User: One loop tyrosine stands out on this target, the Immunity 22 family protein from Streptococcus, because so many side chains of a small helical binder gather around it. I'd like to learn what improves that binder, one step at a time. These are the two chains.
Target: METENTVSIWVGNFASREELDTYIDLRYDDDGEIVSSKFYDAFQIDIDDIDEYLIEKEYLDSRFLNVYDHLIGASYADVVMDNLKKIEDDLAIPESNAIILLYNYKYCGQVKEQPNIKFIATVNYR
Starting binder: SEERERLEFLLEILEDREAHSPEVYEELAREAEEAGDYGRSMEMLEEGRQRFEKRQAEKRAEIEAELAAL

Computed backbone of the complex, before any changes:
Amino acid sequence: METENTVSIWVGNFASREELDTYIDLRYDDDGEIVSSKFYDAFQIDIDDIDEYLIEKEYLDSRFLNVYDHLIGASYADVVMDNLKKIEDDLAIPESNAIILLYNYKYCGQVKEQPNIKFIATVNYR
Amino acid sequence: SEERERLEFLLEILEDREAHSPEVYEELAREAEEAGDYGRSMEMLEEGRQRFEKRQAEKRAEIEAELAAL
């Protein structure tokens, strides 16, 4: 649900940047209506709660890195890393070649994992 | 309009992120020095900074184009 000052974090494995983009990008149909993608369907995310300009995603050219290495390029990386470290003992965070960040969104869905992508946590970024 | 207000709010968010960015990278560099992995961490920091800056520039350009079209 839309929640200011929070960021929801996923890490995943994709064969290319294009596969990541196709997986998550929001598009508009011929009638001007926003169209969901596999990411939002898989995690049962209401796309009315999402602003496309508040999505951050990155594909690291098939390098498999820990989540903190991915977060270096994120907005508010210092605060997000600190807050993630406070709860990381309760998390199992796989190495990955991609990250997805949804700012001002708190993920409360029951689906935590798909074959190629895992929800890690929601933390404050401000 | 409501769309103009949304786009202007998003520009304020981008400006806030950009103003915060120097502090982020100074803090991460300090932590890498304390951990003794300064060389690798500095390479990762530079790559991360460049990716952040590229994303910010692309988003700003898209938002400004949408504003101009209103």
Which tyrosine is it, and what surrounds it?

Expert: It is the target's Tyr53. In the starting model, binder residues Leu10 on helix 1 and Lys59, Glu62, Ile63 and Glu66 on helix 2 all meet it. Around it the target is strongly acidic, with Asp51 and Glu52 in the same loop and Glu56 and Glu58 on a neighboring strand. Farther along, binder helix 1 passes the target's Ser75 and Tyr76, then a helical stretch containing Asp78, Met81 and Asp82. All of this, the structures as well as the verdicts on binding, is computed and not measured, so whether any of these designs really binds is unknown.

User: The first step is R17N/M44K/E47R/K59E. Arg17 is on helix 1 and the other three are on helix 2. How does the combination fare?

Expert: It is a far poorer predicted binder than the starting design, which stays the current lead. Before the change, Arg17 forms a salt bridge with the target's Glu56 and lies against Ser75 and Tyr76, Met44 rests on Asp69 and Ile72, Glu47 pairs with Arg63, and Lys59 bonds to the backbone of Tyr53 and Ile55. Afterwards the model offers no dependable placement for the new side chains. A plausible reason is charge: E47R puts a positive residue near Arg63, and K59E puts a negative one in acidic surroundings. The four replacements can't be separated here.

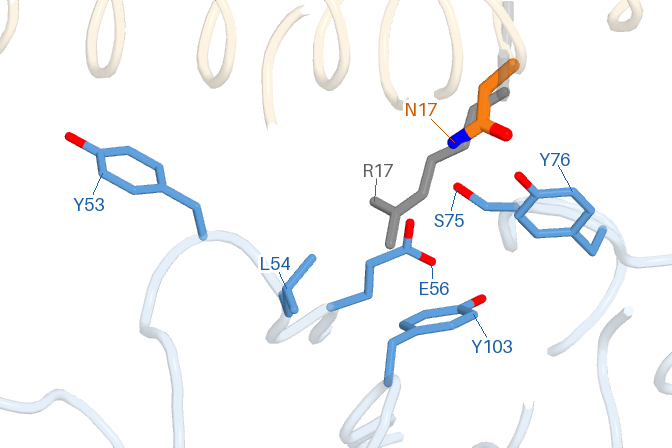
Close-up of R17N laid onto the earlier design's pose, with the old side chain gray, the new one orange and the target's residues, including Glu56, Ser75 and Tyr76, blue. Each close-up shows one of several predicted models, with close polar atoms joined by dashes; the description keeps to bonds found in a majority of the models.

User: Next comes R6Y/L10V/D16M, all on helix 1. What happens?

Expert: The trio scores far below the current lead in the prediction, so none of it is kept. In the lead, Arg6 has a salt bridge with Asp51, Leu10 packs against Asp51, Tyr53 and Leu54, and Asp16 bonds to Tyr76 while pairing with Arg126. The new side chains have no trustworthy pose. Both R6Y and D16M remove a charge that faces its opposite on the target, which probably hurts, though the step doesn't show how much each replacement contributes.

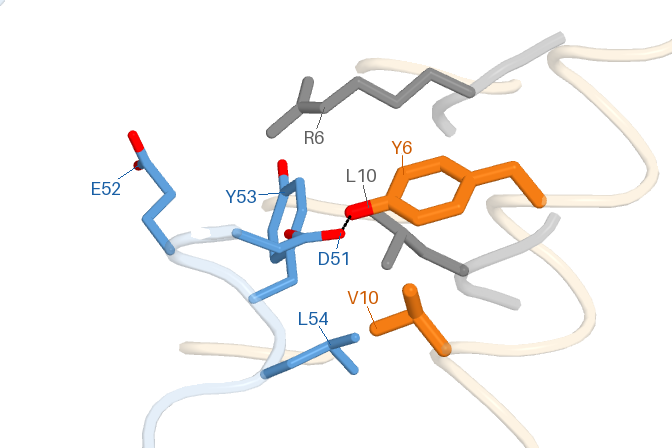
Close-up of L10V and R6Y beside the target's Asp51, Glu52, Tyr53 and Leu54.

User: Now a single replacement, F52T, in the middle of helix 2. Does the smaller side chain serve?

Expert: No, the modelled interaction gets much weaker, and Phe52 stays. Phe52 lies against the target's Ser75, in the loop that follows Gly73 and Ala74. With threonine there, the prediction no longer settles on a reliable arrangement. This replacement was made alone, so the drop belongs to it. The likely reason is size, since threonine offers far less surface than a phenylalanine ring.

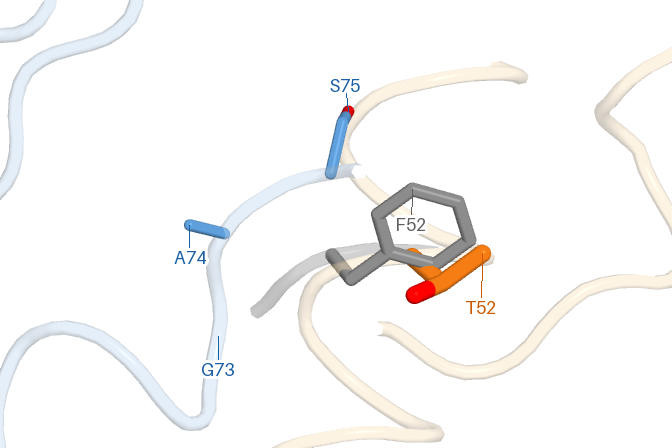
Close-up of F52T laid onto the earlier design's pose, near the target's Gly73, Ala74 and Ser75.

User: D16E keeps the negative charge on helix 1 and only lengthens the side chain. Is that a harmless swap?

Expert: Not in this background: it comes out far behind the current lead in the prediction and is dropped. Asp16 has a hydrogen bond to the target's Tyr76 and a salt bridge with Arg126, and glutamate could in principle make both. The model, however, gives no firm pose for Glu16. Charge can't be the explanation, because it is unchanged. The extra length may be awkward here, but the contacts don't settle it.

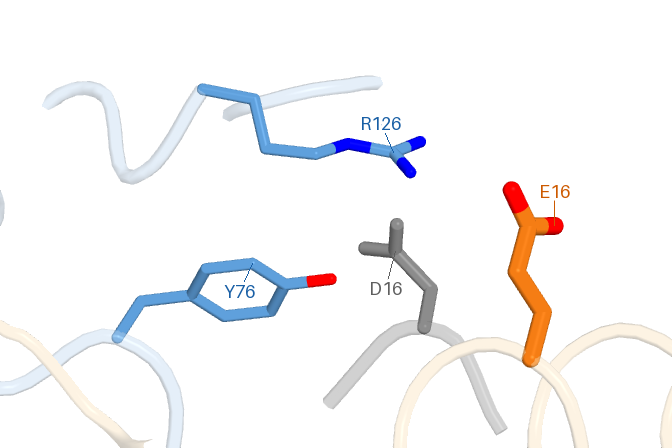
Close-up of D16E laid onto the earlier design's pose, beside the target's Tyr76 and Arg126.

User: R17Q returns to a position from the first step, this time alone. It gives up the charge facing Glu56. What does that do?

Expert: It is a better predicted binder, and Gln17 is carried forward in the new current lead. Arg17 had a salt bridge with Glu56 as well as packing on Ser75 and Tyr76. Gln17 loses the first and keeps the second. Meanwhile binder Lys59 picks up a salt bridge with Glu56, giving up its bond to the backbone of Ile55. It seems that a neutral polar side chain is enough at position 17 when a nearby lysine can answer the glutamate.

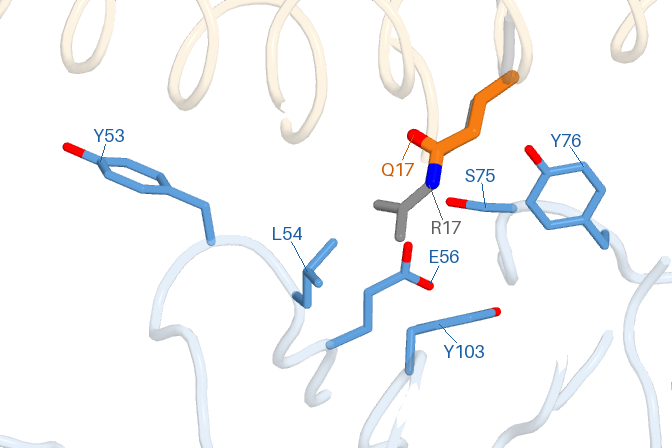
Close-up of R17Q, with the target's Tyr53, Leu54, Glu56, Ser75, Tyr76 and Tyr103.

User: With Gln17 in place, the next step is V24I/R55E, one replacement on each helix. How does it do?

Expert: It underperforms the current lead in silico by a wide margin, so both are discarded. Val24 packs on the target's Ala77 and Asp78. Arg55 is busier, with salt bridges to Glu56 and Glu58 and a bond to the backbone of Gly73. Neither new side chain gets a confident position. R55E sets a negative charge against two glutamates, and that repulsion is the likelier cause, although V24I was not tested separately.

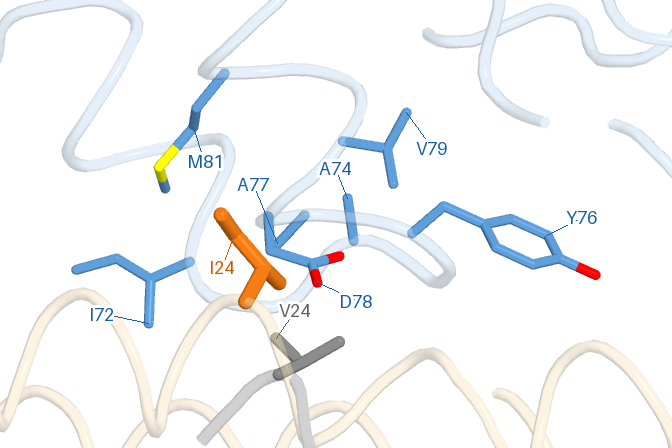
Close-up of V24I laid onto the earlier design's pose, with target residues including Ile72, Ala77, Asp78 and Met81.

User: E62R, on helix 2, would bring a positive charge toward that acidic loop. Does it help?

Expert: It doesn't; the prediction puts it far below the current lead, and Glu62 remains. Glu62 packs on Tyr53, and after the replacement the modelled interface is no longer well defined. On charge alone, arginine might look attractive near Asp51 and Glu52, so the result is a useful warning. The contacts don't explain it.

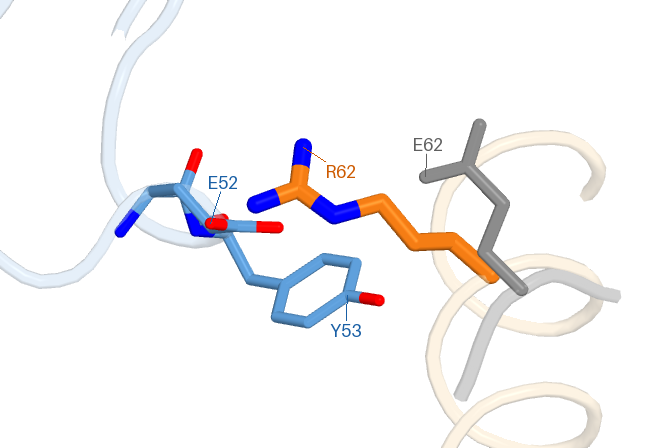
Close-up of E62R laid onto the earlier design's pose, beside the target's Glu52 and Tyr53.

User: L10F swaps one greasy side chain on helix 1 for a larger, aromatic one. Does Tyr53 gain a better partner?

Expert: The two designs score about level, so Leu10 is kept. Phe10 still packs on Asp51 and Tyr53 but lets go of Leu54. Elsewhere Lys59 regains its bond to the backbone of Ile55 and Glu27 packs on Asp78, while Arg6 loses its salt bridge with Asp51, Lys59 its salt bridge with Glu56, and Glu66 its packing on Tyr53. Gains and losses may roughly offset each other.

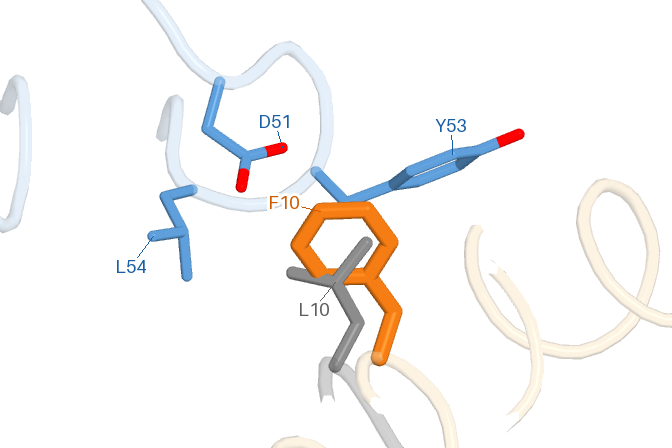
Close-up of L10F with the target's Asp51, Tyr53 and Leu54.

User: What if L10F comes with two more helix 1 replacements, as R6E/L10F/H20F?

Expert: That combination is a far poorer predicted binder, and the current lead is unchanged. Arg6 pairs with Asp51, and His20 packs on Tyr76 and bonds to Asp78; no dependable pose shows what replaces those contacts. Because L10F alone was neutral, suspicion shifts to the other two. R6E places like charges together near Asp51, a likely penalty, but H20F could share the blame.

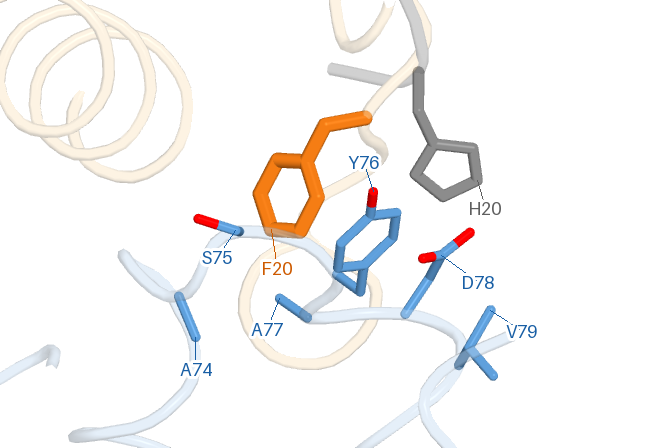
Close-up of H20F laid onto the earlier design's pose, with target residues including Ser75, Tyr76, Ala77 and Asp78.

User: The next step is I13E/E62R, so the arginine at 62 reappears with a new charge on helix 1. Any better?

Expert: No, it falls far behind the current lead in the prediction. Ile13 packs on the target's Leu54 and Glu62 on Tyr53, and neither replacement is placed with confidence. E62R already failed by itself, which may account for the whole result. Putting a charged residue against greasy Leu54 is also unpromising, but this pair can't show whether I13E does harm.

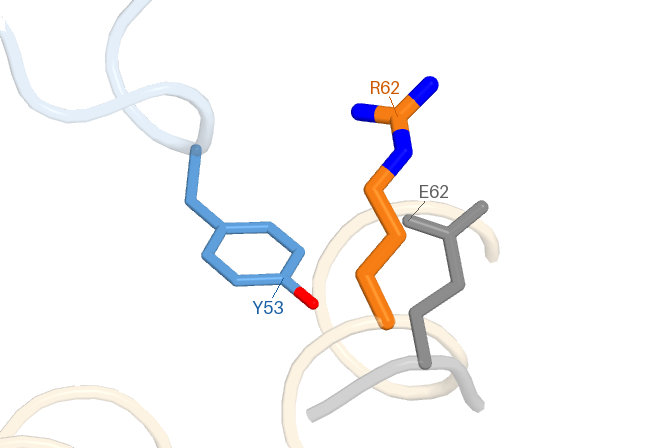
Close-up of E62R laid onto the earlier design's pose, beside the target's Tyr53.

User: V24A/E27R trims one helix 1 residue and reverses the charge of another. What does the model say?

Expert: The pair outperforms the current lead in silico, and both replacements are carried forward. Val24 touched Ala77 and Asp78; Ala24 keeps only Asp78. Glu27 had no steady partner, whereas Arg27 packs on Asp78 and forms salt bridges with Asp78 and Asp82. His20 also packs on Asp78 now, and binder Glu31 no longer sits close to the like-charged Asp82. Opposite charges meeting at position 27 offer the natural explanation, though V24A may contribute too.

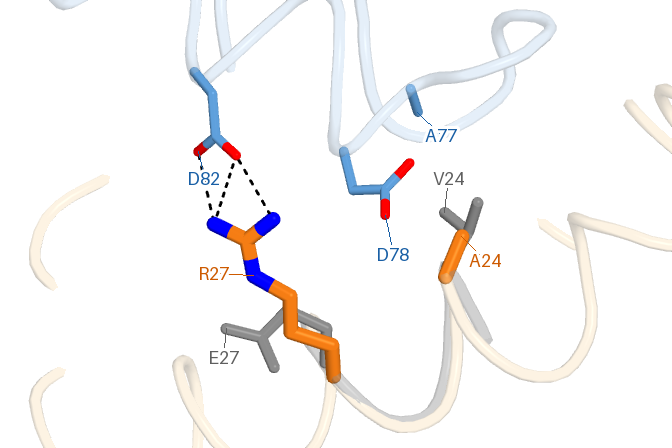
Close-up of V24A and E27R with the target's Ala77, Asp78 and Asp82.

User: From that new lead, the next step is H20N/G48A, one small change on each helix. Do they pass quietly?

Expert: Far from it: the modelled interaction gets much weaker, and both are rejected. His20 packs on Tyr76 and Asp78 and bonds to Asp78, while Gly48 makes only slight contact with Ile72 and Gly73. The model finds no convincing pose for either new residue. Even alanine's small side chain may be too much where Gly48 sits near the target, but H20N changed as well, so that remains a guess.

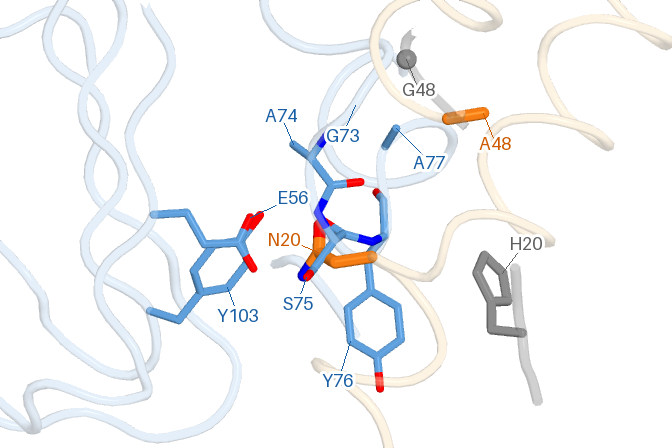
Close-up of H20N and G48A laid onto the earlier design's pose, with target residues including Gly73, Ser75, Tyr76 and Ala77.

User: R51F/R55Y/K59R reworks the basic side of helix 2. Can aromatic residues take over there?

Expert: The prediction says no, scoring the trio far below the current lead. Arg51 pairs with Glu58, Arg55 pairs with Glu56 and Glu58 and reaches the backbone of Gly73, and Lys59 pairs with Glu56 and bonds to the backbone of Tyr53. No reliable new contacts emerge. Two of the three replacements remove positive charge facing glutamates, which probably matters most. K59R keeps its charge, so its own effect is unclear.

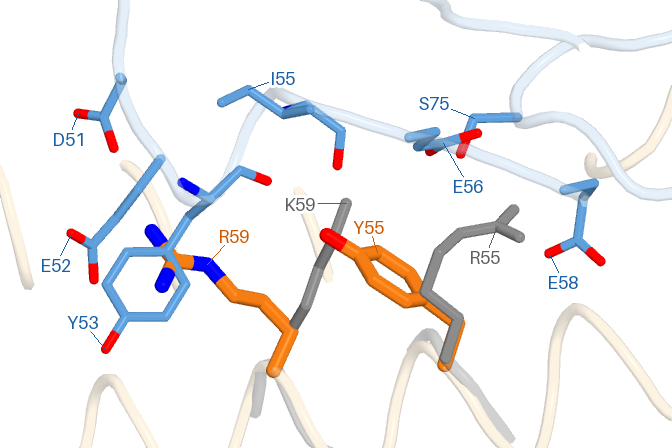
Close-up of R55Y and K59R laid onto the earlier design's pose, with target residues including Tyr53, Glu56 and Glu58.

User: I13F puts an aromatic ring on helix 1, near Leu54. Is more surface worth more?

Expert: Not measurably in the prediction, where it ties with the current lead, so Ile13 stays. Phe13 does touch more of the target: Leu54, Tyr76, Tyr103 and Tyr125. Gln17 gains a bond to the backbone of Tyr76, and Arg40 a salt bridge with Asp69. Against that, Phe52 loses its packing on Ser75 and Lys59 exchanges its salt bridge with Glu56 for a bond to the backbone of Ile55. Those losses may cancel the added contact.

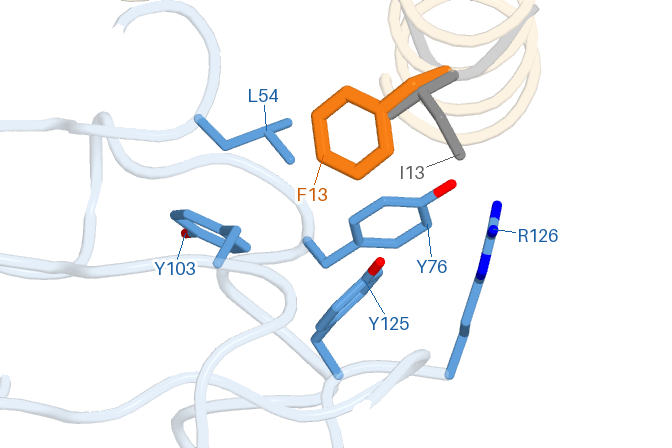
Close-up of I13F with the target's Leu54, Tyr76, Tyr103, Tyr125 and Arg126.

User: The next step, R27K/L28M/F52Q, includes the arginine gained earlier. What becomes of it?

Expert: The combination comes out far behind, so Arg27, Leu28 and Phe52 all remain in the current lead. Arg27 holds Asp78 and Asp82, Leu28 packs on Met81, and Phe52 packs on Ser75. The replacements have no steady modelled pose. Losing the ring at 52 is the likeliest culprit, since F52T also failed badly, but R27K and L28M can't be cleared or blamed.

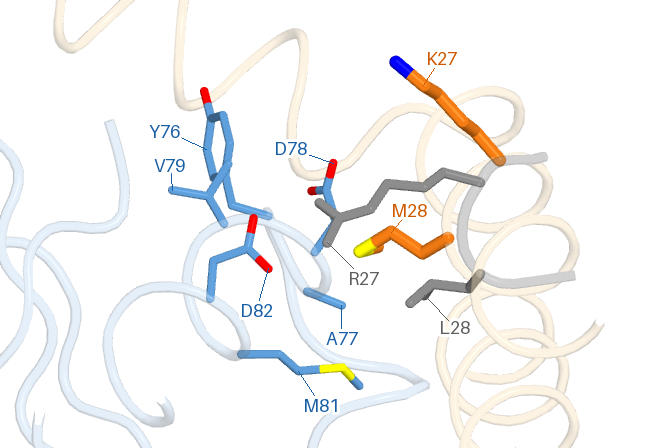
Close-up of R27K and L28M laid onto the earlier design's pose, with target residues including Asp78, Met81 and Asp82.

User: H20N returns in H20N/S21Y/L28F, with two new aromatic residues on helix 1. How does this one go?

Expert: It scores above the current lead in the prediction, and all three are carried forward. Asn20 does little, only grazing Tyr76 where His20 had packed on Tyr76 and Asp78. Ser21 had no steady contact, but Tyr21 bonds to the backbone of Ile72 and packs on Gly73. Phe28 extends Leu28's hold on Met81 to Ile72, Ala77 and Asp78. There are costs: Tyr25 lets go of Ile72, Arg27 loses Asp78 while keeping Asp82, and Arg51 comes close to like-charged Arg63. The added aromatic surface probably outweighs them, though the three replacements aren't separated.

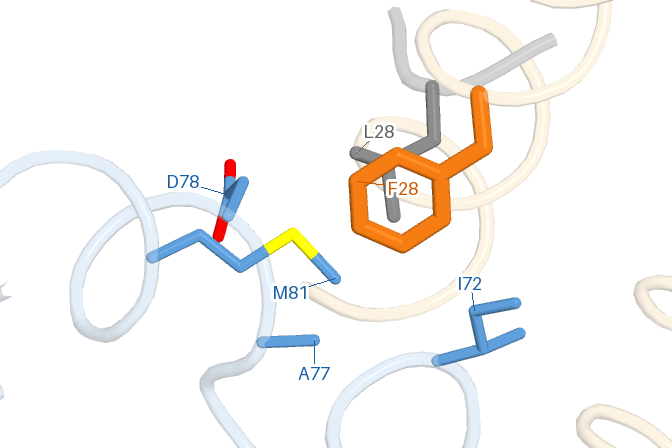
Close-up of L28F with the target's Ile72, Ala77, Asp78 and Met81.

User: Now D16E/G36E/S41A/M44L. The glutamate at 16 is back, Gly36 is in the loop between the helices, and the last two are on helix 2. Does the background matter?

Expert: It appears to, because this step is a better predicted binder and becomes the current lead, with all four replacements kept. Glu16 makes the same bond to Tyr76 and salt bridge with Arg126 that Asp16 made. Positions 36 and 41 have no steady target contact before or after. Leu44 still packs on Asp69 but loses Ile72, as does binder Leu45, and Tyr21 lets go of Gly73. The contacts therefore don't explain the gain, and no single replacement can claim it.

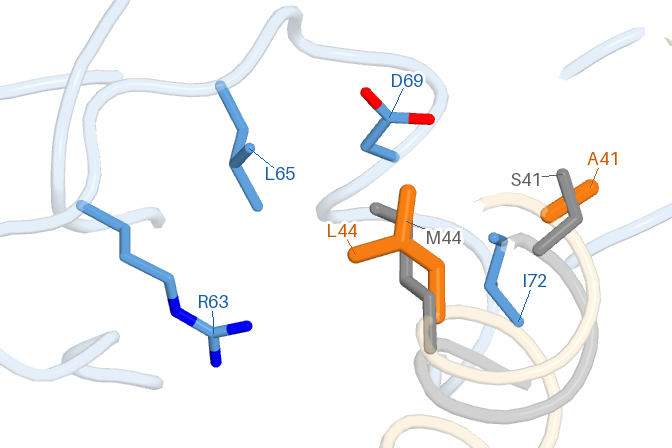
Close-up of M44L and S41A with the target's Arg63, Leu65, Asp69 and Ile72.

User: I13F gets another try in this background. Does it do more now?

Expert: It again finishes level with the current lead in silico and is not adopted. Ile13 now only skims Tyr76 and Arg126, while Phe13 packs on Leu54, Tyr76, Tyr103 and Tyr125. Glu16 also packs on Tyr76 and Arg126, and Lys59 bonds to the backbone of Ile55. The wider contact brings no predicted advantage, and nothing in the contacts says why.

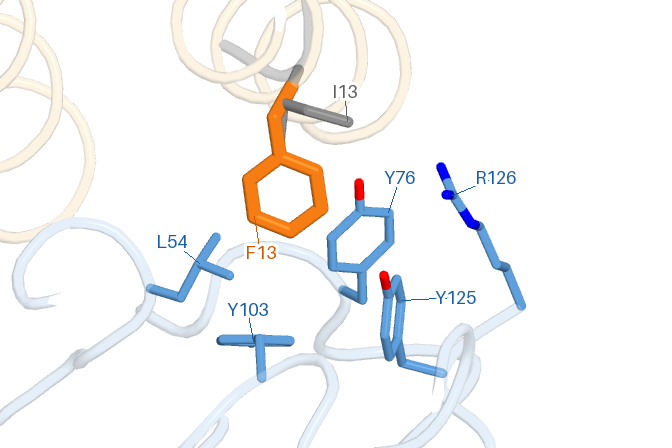
Close-up of I13F in the newer background, with the target's Leu54, Tyr76, Tyr103, Tyr125 and Arg126.

User: And I13F/E47Q, which also neutralizes a glutamate on helix 2?

Expert: The prediction shows no real difference from the current lead, which stands. Phe13 makes the same wide set of contacts, and Glu16 packs on Arg126. Gln47 has no steady contact, so Glu47's salt bridge with Arg63 is gone. Since I13F alone was also level, that salt bridge seems to add little to the predicted binding.

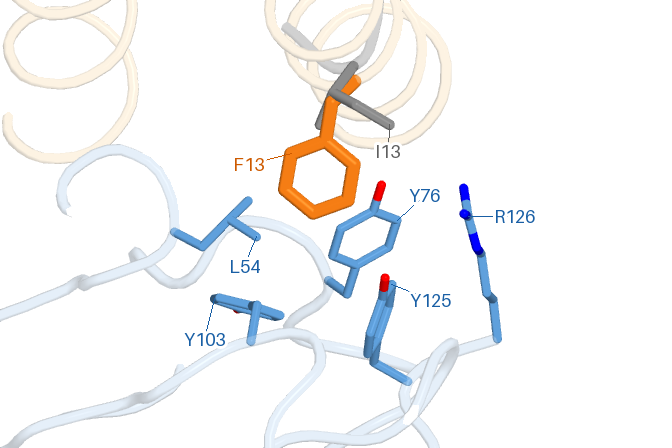
Close-up of I13F from the paired step with E47Q, with the target's Leu54, Tyr76, Tyr103, Tyr125 and Arg126.

User: Which design is best overall, and what does this target seem to want from a binder?

Expert: The best is the lead set by D16E/G36E/S41A/M44L, which also carries R17Q, V24A/E27R and H20N/S21Y/L28F. It is predicted to be a far better binder than the starting design.
Final binder: SEERERLEFLLEILEEQEANYPEAYERFAREAEEAEDYGRAMELLEEGRQRFEKRQAEKRAEIEAELAAL

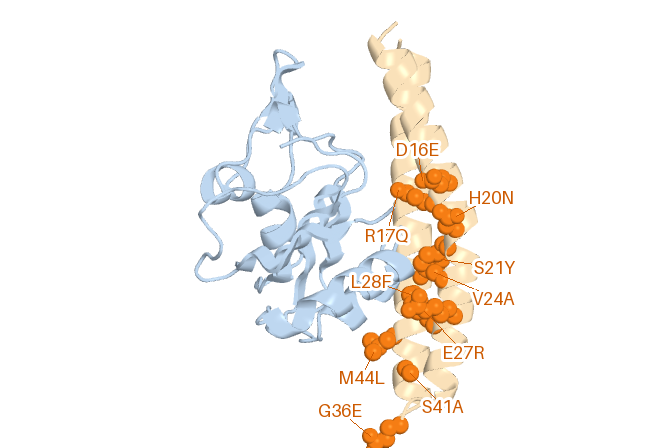
The whole final complex, with the target pale blue, the binder pale orange and the side chains that differ from the start shown as orange spheres.

For the acidic strand, the predictions favor positive side chains on helix 2: Arg51 and Arg55 facing Glu56 and Glu58, with Lys59 reaching Glu56 and the backbone of Tyr53. Every step that removed or reversed those charges failed, though always in combination. Arg6 opposite Asp51 has the same support and the same doubt. Position 17 needs no charge; glutamine does better than arginine there.

Around Tyr53, the predictions favor keeping Glu62, since arginine fails there even alone. Leu10 can become phenylalanine without gain, and so can Ile13. Beside Ser75, position 52 wants its large aromatic ring, and threonine is a clear loss.

Along the target's helical stretch, the improved designs have arginine at 27 near Asp82, tyrosine at 21 reaching the backbone of Ile72, and phenylalanine at 28 spread over Ile72, Ala77, Asp78 and Met81. Each arrived with other replacements, so its individual share is uncertain. At 16, a negative residue facing Tyr76 and Arg126 is favored, but whether glutamate suits depends on the rest of the design.

What the predictions advise against is placing negative charge against the acidic patch, shrinking Phe52, or assuming that more contact means stronger binding.